Designing an antibody Fv against a YCII-related domain-containing protein

This site on a YCII-related domain-containing protein mixes aromatic and aliphatic side chains with charged and polar ones. A binder must cover the greasy surfaces while finding partners for the polar groups it takes away from water.

Target sequence: MKYVIMFTTTPELDAAVSPEHAEQVYRRTYEWFGTHREVMTESGAQLQPVTTPTTVTHGRDAPVVADGPFSEAKEVIGGFQVIDVPDLDAAIAIVKTWPLLELPGVAVEIRPIIVY

Starting Fv: VH: QVQLVQSGAEVKKPGASVKVSCKASGYSLSDDFVHWVRQAPGQGLEWIGYIIMTSGKAYYNQKFKNRVTMTRDTSTSTAYMELSRLRSEDTAVYYCARMFLSLARFIAVLDIWGQGTTLTVSS VL: DIQMTQSPSSLSASVGDRVTITCKASQSLGVPWKRRVNWYQQKPGKAPKLLIYATSNLASGVPSRFSGSGSGTDFTLTISPVQAEDFATYYCQQDYFFIYTFGAGTKLELK

Predicted structure:
């Protein structure tokens, strides 16, 4: 069963973590992807910074194009990955080990993909 | 406006040691990571290792283990690389580079480089 | 031990051309977006300058005629259109557990 996992952080994260801790967490993220390689699909990407989005919204006469993200929420989507696992419990068990989750303001959303 | 300024050129004999310095100008390195990269004449770039400025903990390319030591002085925002038991093959330009690390953006890049220090190892 | 195979080793171009430089990582155990490539420009007697980070992101002050793409083991740097100041040597670099591996370089020369 396929799930999209969406990695989020806050812009303030880097200021709240020591250099040693940041280096160790960053290093462990490489290991995490290696450990779970067999459930990773080819569908995944790291996204560009929150300064690069363009949003197209409803307009009365035509769609409106604006610079910036859709939401002004503090949480920033930094990337996504599609995983193929037996069920949601398996997805949760894997995601719980995401190294950045030991830091405040970090979240990962797990959303099942519709099967047609 | 941020620069890394390296110590001047060195001429050494085989078997000697060299210590290259890398000092931040216009800001403090005290929260940064400093990488060392060398380039032999007419050759490409070769990574040597890095040091964490806050802890002094260093990580070395296996090719250089036992010959390289990286240290720092946080009070002067200066990183050092010492290479011992020099060989003629160690003749190169030695660069330091600051690694910008962001967990929020999930990146680690060498974005600021020193001007290079030329080392010549010859009899 | 990861190897970065960069091609071509040199190429000639005129101002206004489109050029593509490729970089291939040896077989390894990564997911596409974890395996990322940085690109550097180096002019004679100068330190390398960061152009592209994390495969496709322009470094600060780098003009949009530079672009990067790729995934898995295959990565490209594209310059379109080539300008007079772009004649230099270009290096790809892979970050794998902070073990930095550089390609051998591609020299871009004026035709």

All structures and outcomes here are computed predictions, and no binding has been measured. Binder residues carry H: (heavy chain) or L: (light chain), target residues have no prefix, and numbering runs sequentially along each chain. Each round alters the template, meaning the best design so far.

1. Is H:p.Leu103Phe + L:p.Asn57Thr predicted to improve on the starting template? Result: No, it is a large step backward. In CDR-H3, H:Leu103 nestles among Leu13, Ala22, Val25 and Tyr26 and bonds to Asp14 through its backbone, while L:Asn57 only grazes Gln48 and Pro49. The variant cannot be placed reliably. A rigid ring may fit the leucine's pocket badly, though neither change is tested alone.

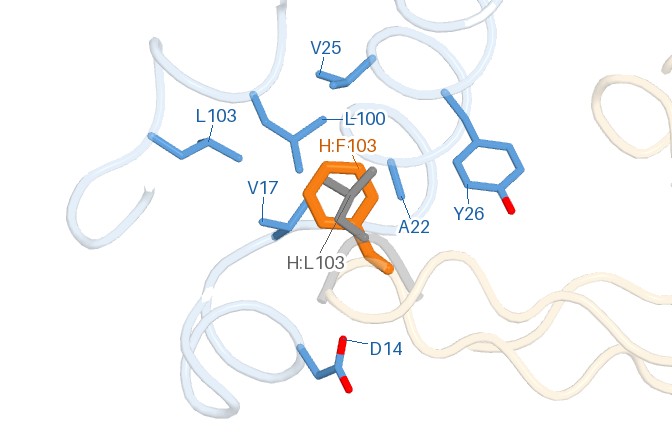
H:p.Leu103Phe with Asp14, Ala22, Val25 and Tyr26, showing the old side chain gray, the new one orange and target residues blue. Throughout, dashed lines are the polar contacts of just the one model drawn; the text goes by what most predictions agree on, which may be fewer bonds.

2. Might L:p.Arg36Tyr + L:p.Phe98Gly be expected to bind more poorly? Result: Yes, much poorer binding is expected. L:Arg36 in CDR-L1 hydrogen-bonds to Tyr26, Tyr30 and Gln46, and L:Phe98 in CDR-L3 lies against Glu23 and Tyr26. No trustworthy complex emerges, but tyrosine probably cannot reproduce arginine's branching hydrogen bonds.

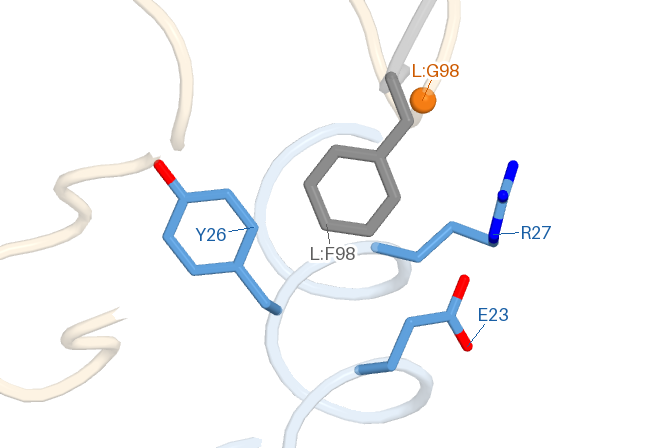
L:p.Phe98Gly, laid onto the template's pose, with Glu23, Tyr26 and Arg27.

3. How does H:p.Phe33Gln + H:p.Thr54Phe look for binding? Result: Unremarkable, with predicted binding about unchanged. H:Phe33 in CDR-H1 covers Pro19 and Glu23, whereas glutamine just brushes Glu23. In CDR-H2, the new phenylalanine meets Glu20 where threonine meets Pro19. The effects may be small or may cancel.

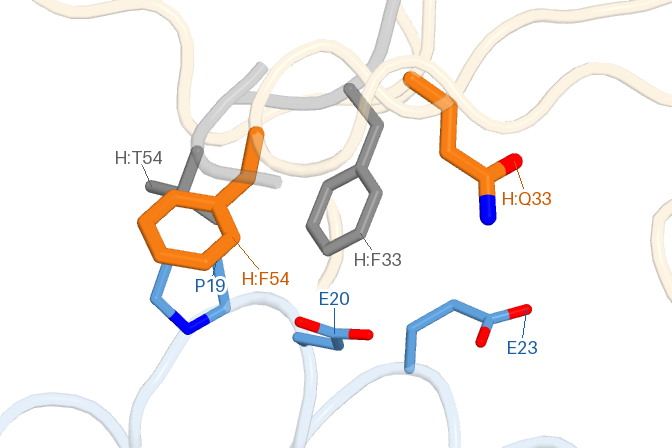
H:p.Phe33Gln + H:p.Thr54Phe with Pro19, Glu20 and Glu23.

4. Is L:p.Phe97Asp likely to make the binder stickier? Result: Yes, it is predicted to be stickier, and becomes the template. This CDR-L3 phenylalanine rests on Tyr30 and Glu31. Aspartate instead makes a backbone hydrogen bond to Tyr30, as L:Asp95 loses its own. L:Trp33 also trades Gly44 for Gly79 and Phe80. The gain may reflect resettled loops, since an acid near Glu31 has no obvious advantage.

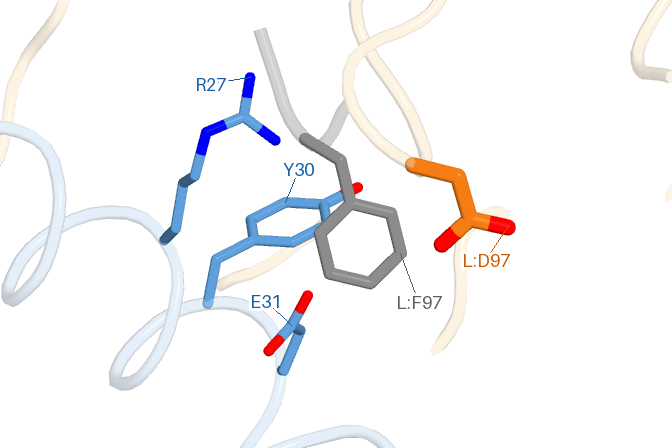
L:p.Phe97Asp with Arg27, Tyr30 and Glu31.

5. Is H:p.Arg105Leu + L:p.Arg35Asn an upgrade over the template? Result: No, it is modelled as a sideways move. Leucine keeps H:Arg105's backbone hydrogen bond to Gln46 and adds contact with Pro49. Asparagine gives up L:Arg35's salt bridge to Glu42 and finds no lasting partner, which suggests that the bridge is dispensable.

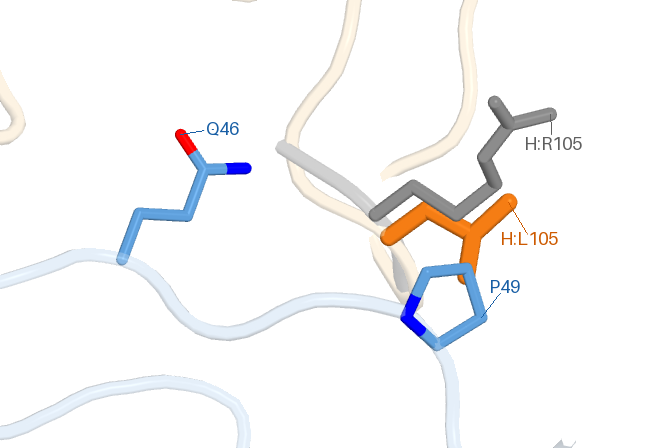
H:p.Arg105Leu with Gln46 and Pro49.

6. Is H:p.Asp31Lys predicted to be an improvement on the template? Result: No, the two are roughly equal. Aspartate and lysine alike only skim Pro19. This CDR-H1 position seems too peripheral for even a charge reversal to matter.

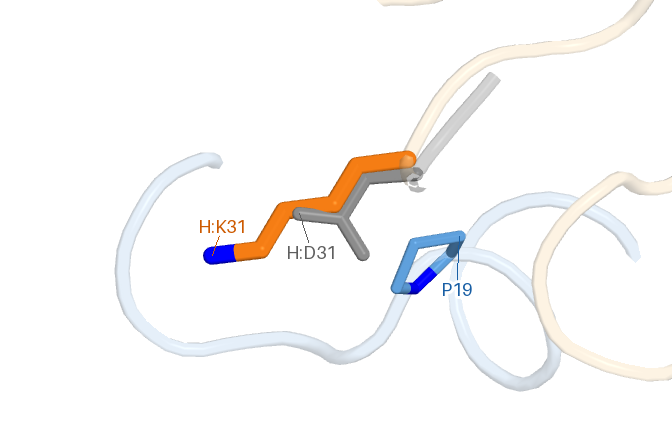
H:p.Asp31Lys beside Pro19.

7. Might H:p.Leu103Asn + H:p.Ala104Leu be expected to weaken binding? Result: Yes, far weaker binding is expected. In the template, both backbones hydrogen-bond to Asp14, and H:Leu103 fills a hydrophobic pocket. The variant has no dependable binding geometry. Burying a polar amide, crowding the alanine's space, or both could dislodge the loop tip.

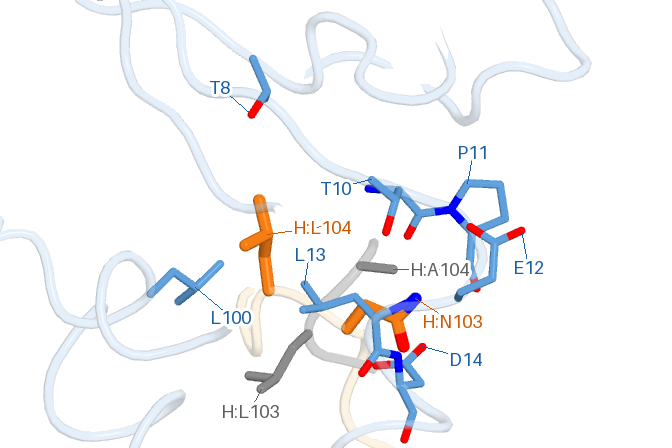
H:p.Leu103Asn + H:p.Ala104Leu, laid onto the template's pose, with Thr10, Leu13 and Asp14.

8. How does H:p.Ser102Gly + L:p.Val31Ala look for binding? Result: Poor; predicted binding deteriorates sharply. Glycine loses H:Ser102's hydrogen bond to Asp14, while alanine still meets Phe33 and Met40, as L:Val31 does. H:Phe106 also stops leaning on Gln46. A lost hydroxyl, a floppier CDR-H3 or a smaller hydrophobic side chain could each contribute.

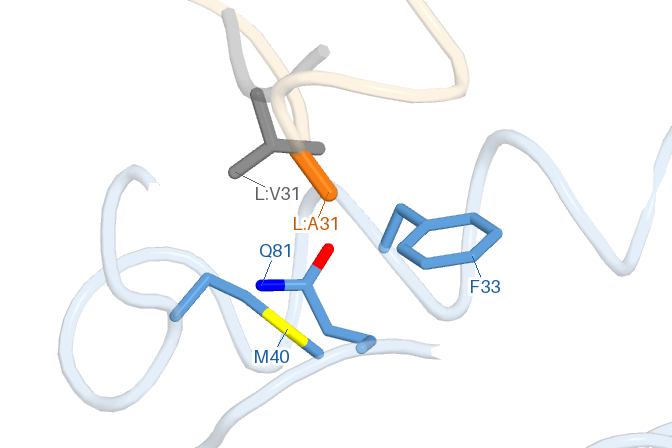
L:p.Val31Ala with the target's Phe33, Met40 and Gln81.

9. Is H:p.Asp31Ser + L:p.Lys34Leu likely to make the binder stickier? Result: Yes, stickier by prediction, and both changes enter the template. Serine, like aspartate, hardly reaches Pro19. In CDR-L1, leucine takes over lysine's contacts with Tyr30 and Phe33, and elsewhere H:Ala104 gains Leu13. Leucine plausibly suits those rings because it covers them without burying a charge, although its share of the gain is not isolated.

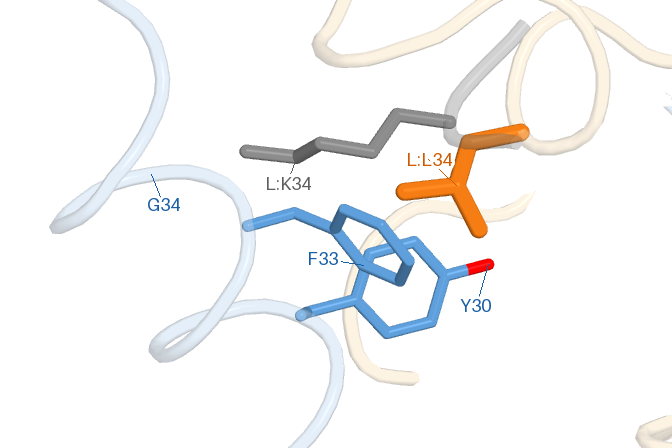
L:p.Lys34Leu with the target's Tyr30, Phe33 and Gly34.

10. Is H:p.Ala108Trp an upgrade for binding? Result: No, it is a predicted downgrade. Both side chains touch Tyr26 from CDR-H3, so the large indole wins no new partner, while L:Phe98 loses Glu23 and picks up Tyr30. The extra bulk may push neighbouring residues out of place.

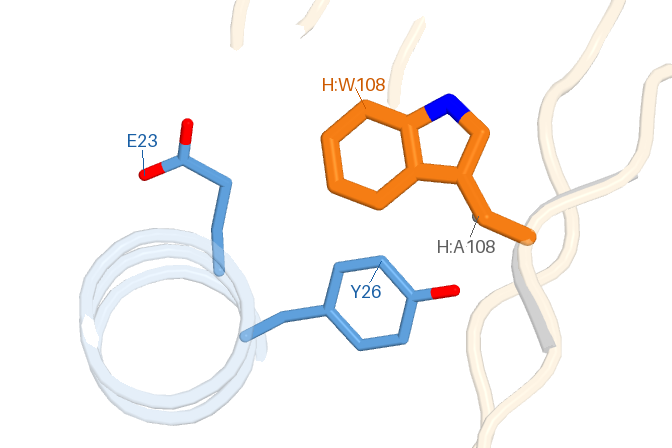
H:p.Ala108Trp with Glu23 and Tyr26.

11. Is L:p.Phe98Gly alone predicted to improve on the template? Result: No, it is roughly equal. The ring spans Glu23, Tyr26 and Arg27, and glycine scarcely reaches Arg27, so those contacts appear to be worth little. This points to L:p.Arg36Tyr as the likelier cause of the loss in round 2, though the template differs.

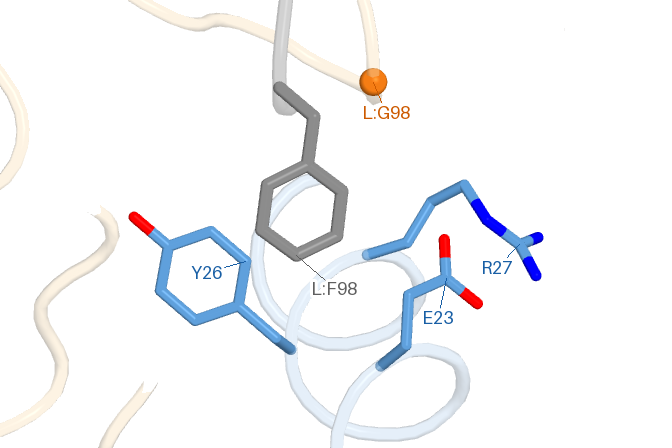
L:p.Phe98Gly with Glu23, Tyr26 and Arg27.

12. Might H:p.Arg105Leu alone be expected to bind more poorly? Result: No, computed binding is similar. As in round 5, the bond to Gln46 survives and leucine adds Pro49. A hydrogen bond made by the backbone presumably leaves some freedom in the side chain.

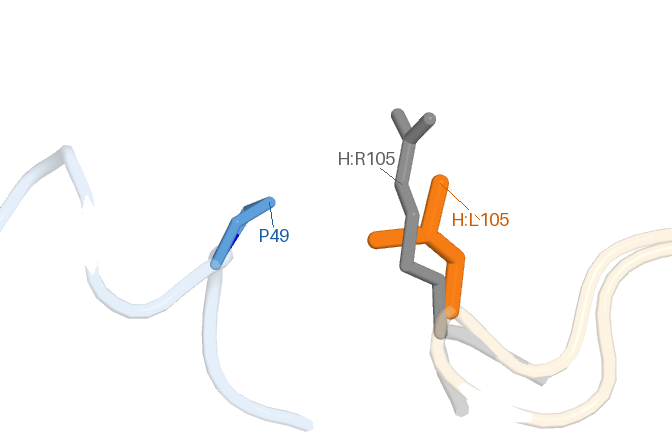
H:p.Arg105Leu beside Pro49.

13. How does H:p.Phe106Met + L:p.Phe98Trp look for binding? Result: Poor; modelled binding deteriorates. H:Phe106 in CDR-H3 lies across Tyr26, Thr29 and Tyr30, and methionine lets go of Tyr30. Tryptophan keeps only Arg27 among L:Phe98's partners, and H:Ile52 and H:Tyr59 lose some packing too. Either the missing heavy-chain ring or the bulkier light-chain one could be responsible.

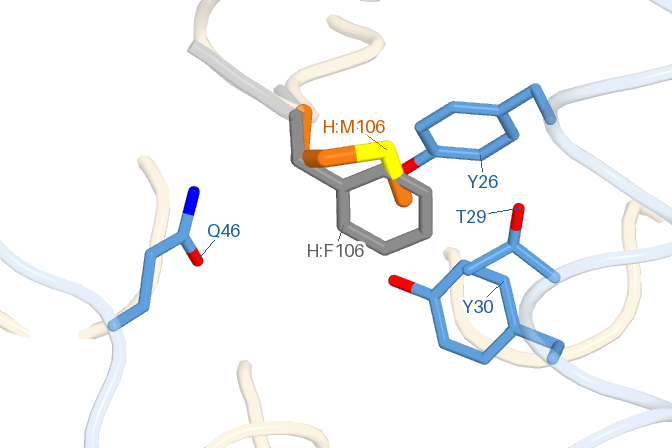
H:p.Phe106Met with Tyr26, Thr29, Tyr30 and Gln46.

14. Is H:p.Phe33Tyr likely to make the binder stickier? Result: No, predicted binding is about the same. Tyrosine retains the ring's contacts with Pro19 and Glu23 and adds a hydrogen bond to Pro19's backbone. That bond may only repay the cost of taking the hydroxyl out of water.

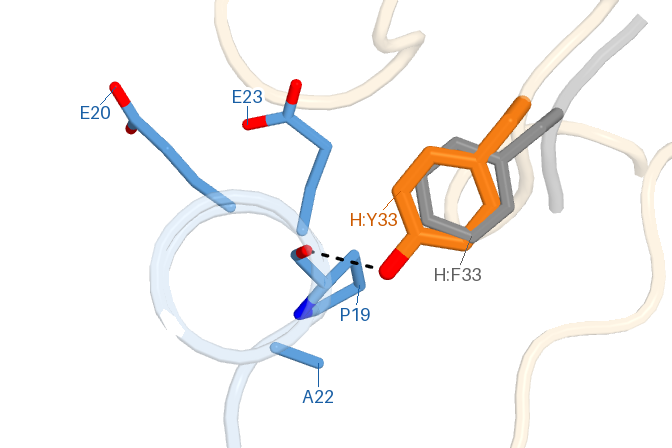
H:p.Phe33Tyr with Pro19, Glu20, Ala22 and Glu23.

15. Is H:p.Phe106Tyr + L:p.Trp33Ile an upgrade over the template? Result: No, the prediction is a sideways move. Tyrosine stays against Tyr26 and Thr29 and hydrogen-bonds to the backbones of Tyr26 and Tyr30. In CDR-L1, isoleucine keeps tryptophan's contacts with Phe33 and Ala45, drops Gly44 and Gln46, and reaches Phe7. Both changes may be tolerated, or one may offset the other.

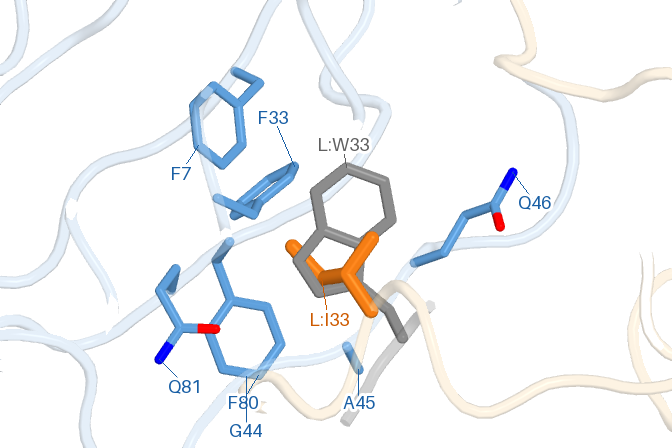
L:p.Trp33Ile with the target's Phe7, Phe33, Gly44, Ala45 and Gln46.

16. Is L:p.Asp97Phe + L:p.Phe98Gly predicted to be an improvement? Result: No, it is roughly equal to the template. L:Asp97 touches Arg27 and Tyr30 but sits near the like charge of Glu31. Phenylalanine keeps both contacts and spreads onto Glu23 and Tyr26, which glycine leaves vacant. Together with round 4, this suggests that either position accepts a ring, but two adjacent rings fit less well.

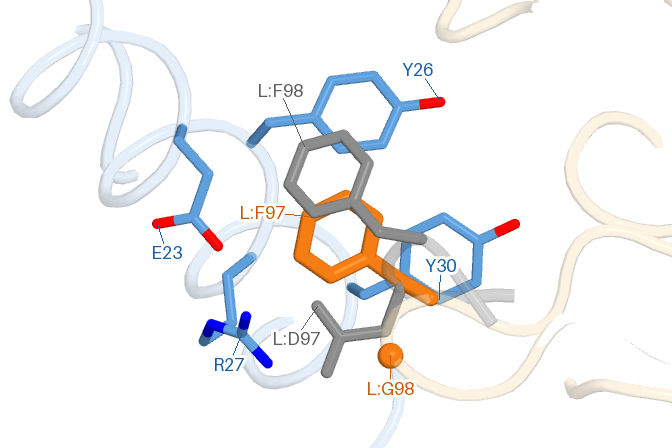
L:p.Asp97Phe + L:p.Phe98Gly with Glu23, Tyr26, Arg27 and Tyr30.

The best design is the template from round 9, carrying H:p.Asp31Ser + L:p.Lys34Leu + L:p.Phe97Asp. It is predicted to bind far better than the starting Fv, and its interface is modelled with confidence.

Final Fv: VH: QVQLVQSGAEVKKPGASVKVSCKASGYSLSSDFVHWVRQAPGQGLEWIGYIIMTSGKAYYNQKFKNRVTMTRDTSTSTAYMELSRLRSEDTAVYYCARMFLSLARFIAVLDIWGQGTTLTVSS VL: DIQMTQSPSSLSASVGDRVTITCKASQSLGVPWLRRVNWYQQKPGKAPKLLIYATSNLASGVPSRFSGSGSGTDFTLTISPVQAEDFATYYCQQDYDFIYTFGAGTKLELK

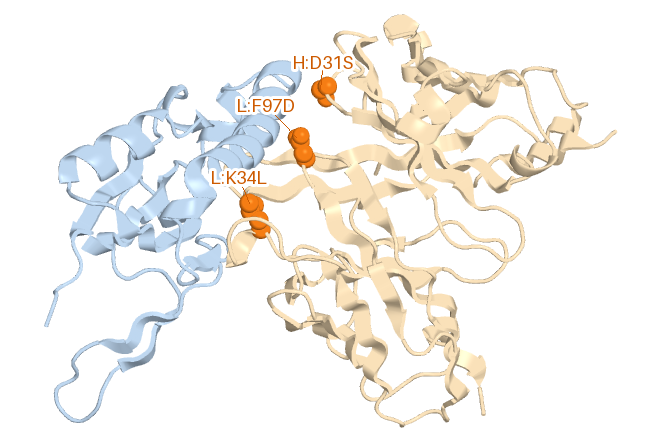
The whole final complex, with the target pale blue, the binder pale orange and the side chains that differ from the start as orange spheres.

The predictions favor an interface carried by CDR-H3 and CDR-L1. In CDR-H3, that means a hydroxyl at H:Ser102 for Asp14, a medium-sized aliphatic side chain at H:Leu103, small residues at H:Ala104 and H:Ala108, and an aromatic ring at H:Phe106 against Tyr26 and Thr29. In CDR-L1, it means hydrophobic side chains at L:Val31, L:Trp33 and L:Leu34 around the target's Phe33, with L:Arg36 hydrogen-bonding to Tyr26 and Gln46. Most of these preferences are inferred from paired changes, so they remain tentative. In CDR-L3, L:Asp97 is favored over phenylalanine while L:Phe98 keeps its ring.

There is more latitude at H:Ser31, H:Phe33, H:Arg105 and L:Arg35, and L:Phe98 can shrink to glycine. The predictions argue against adding bulk or burying a polar group at the CDR-H3 tip, putting a large ring at H:Ala108, and removing the side chains that hydrogen-bond to Asp14, Tyr26 and Gln46.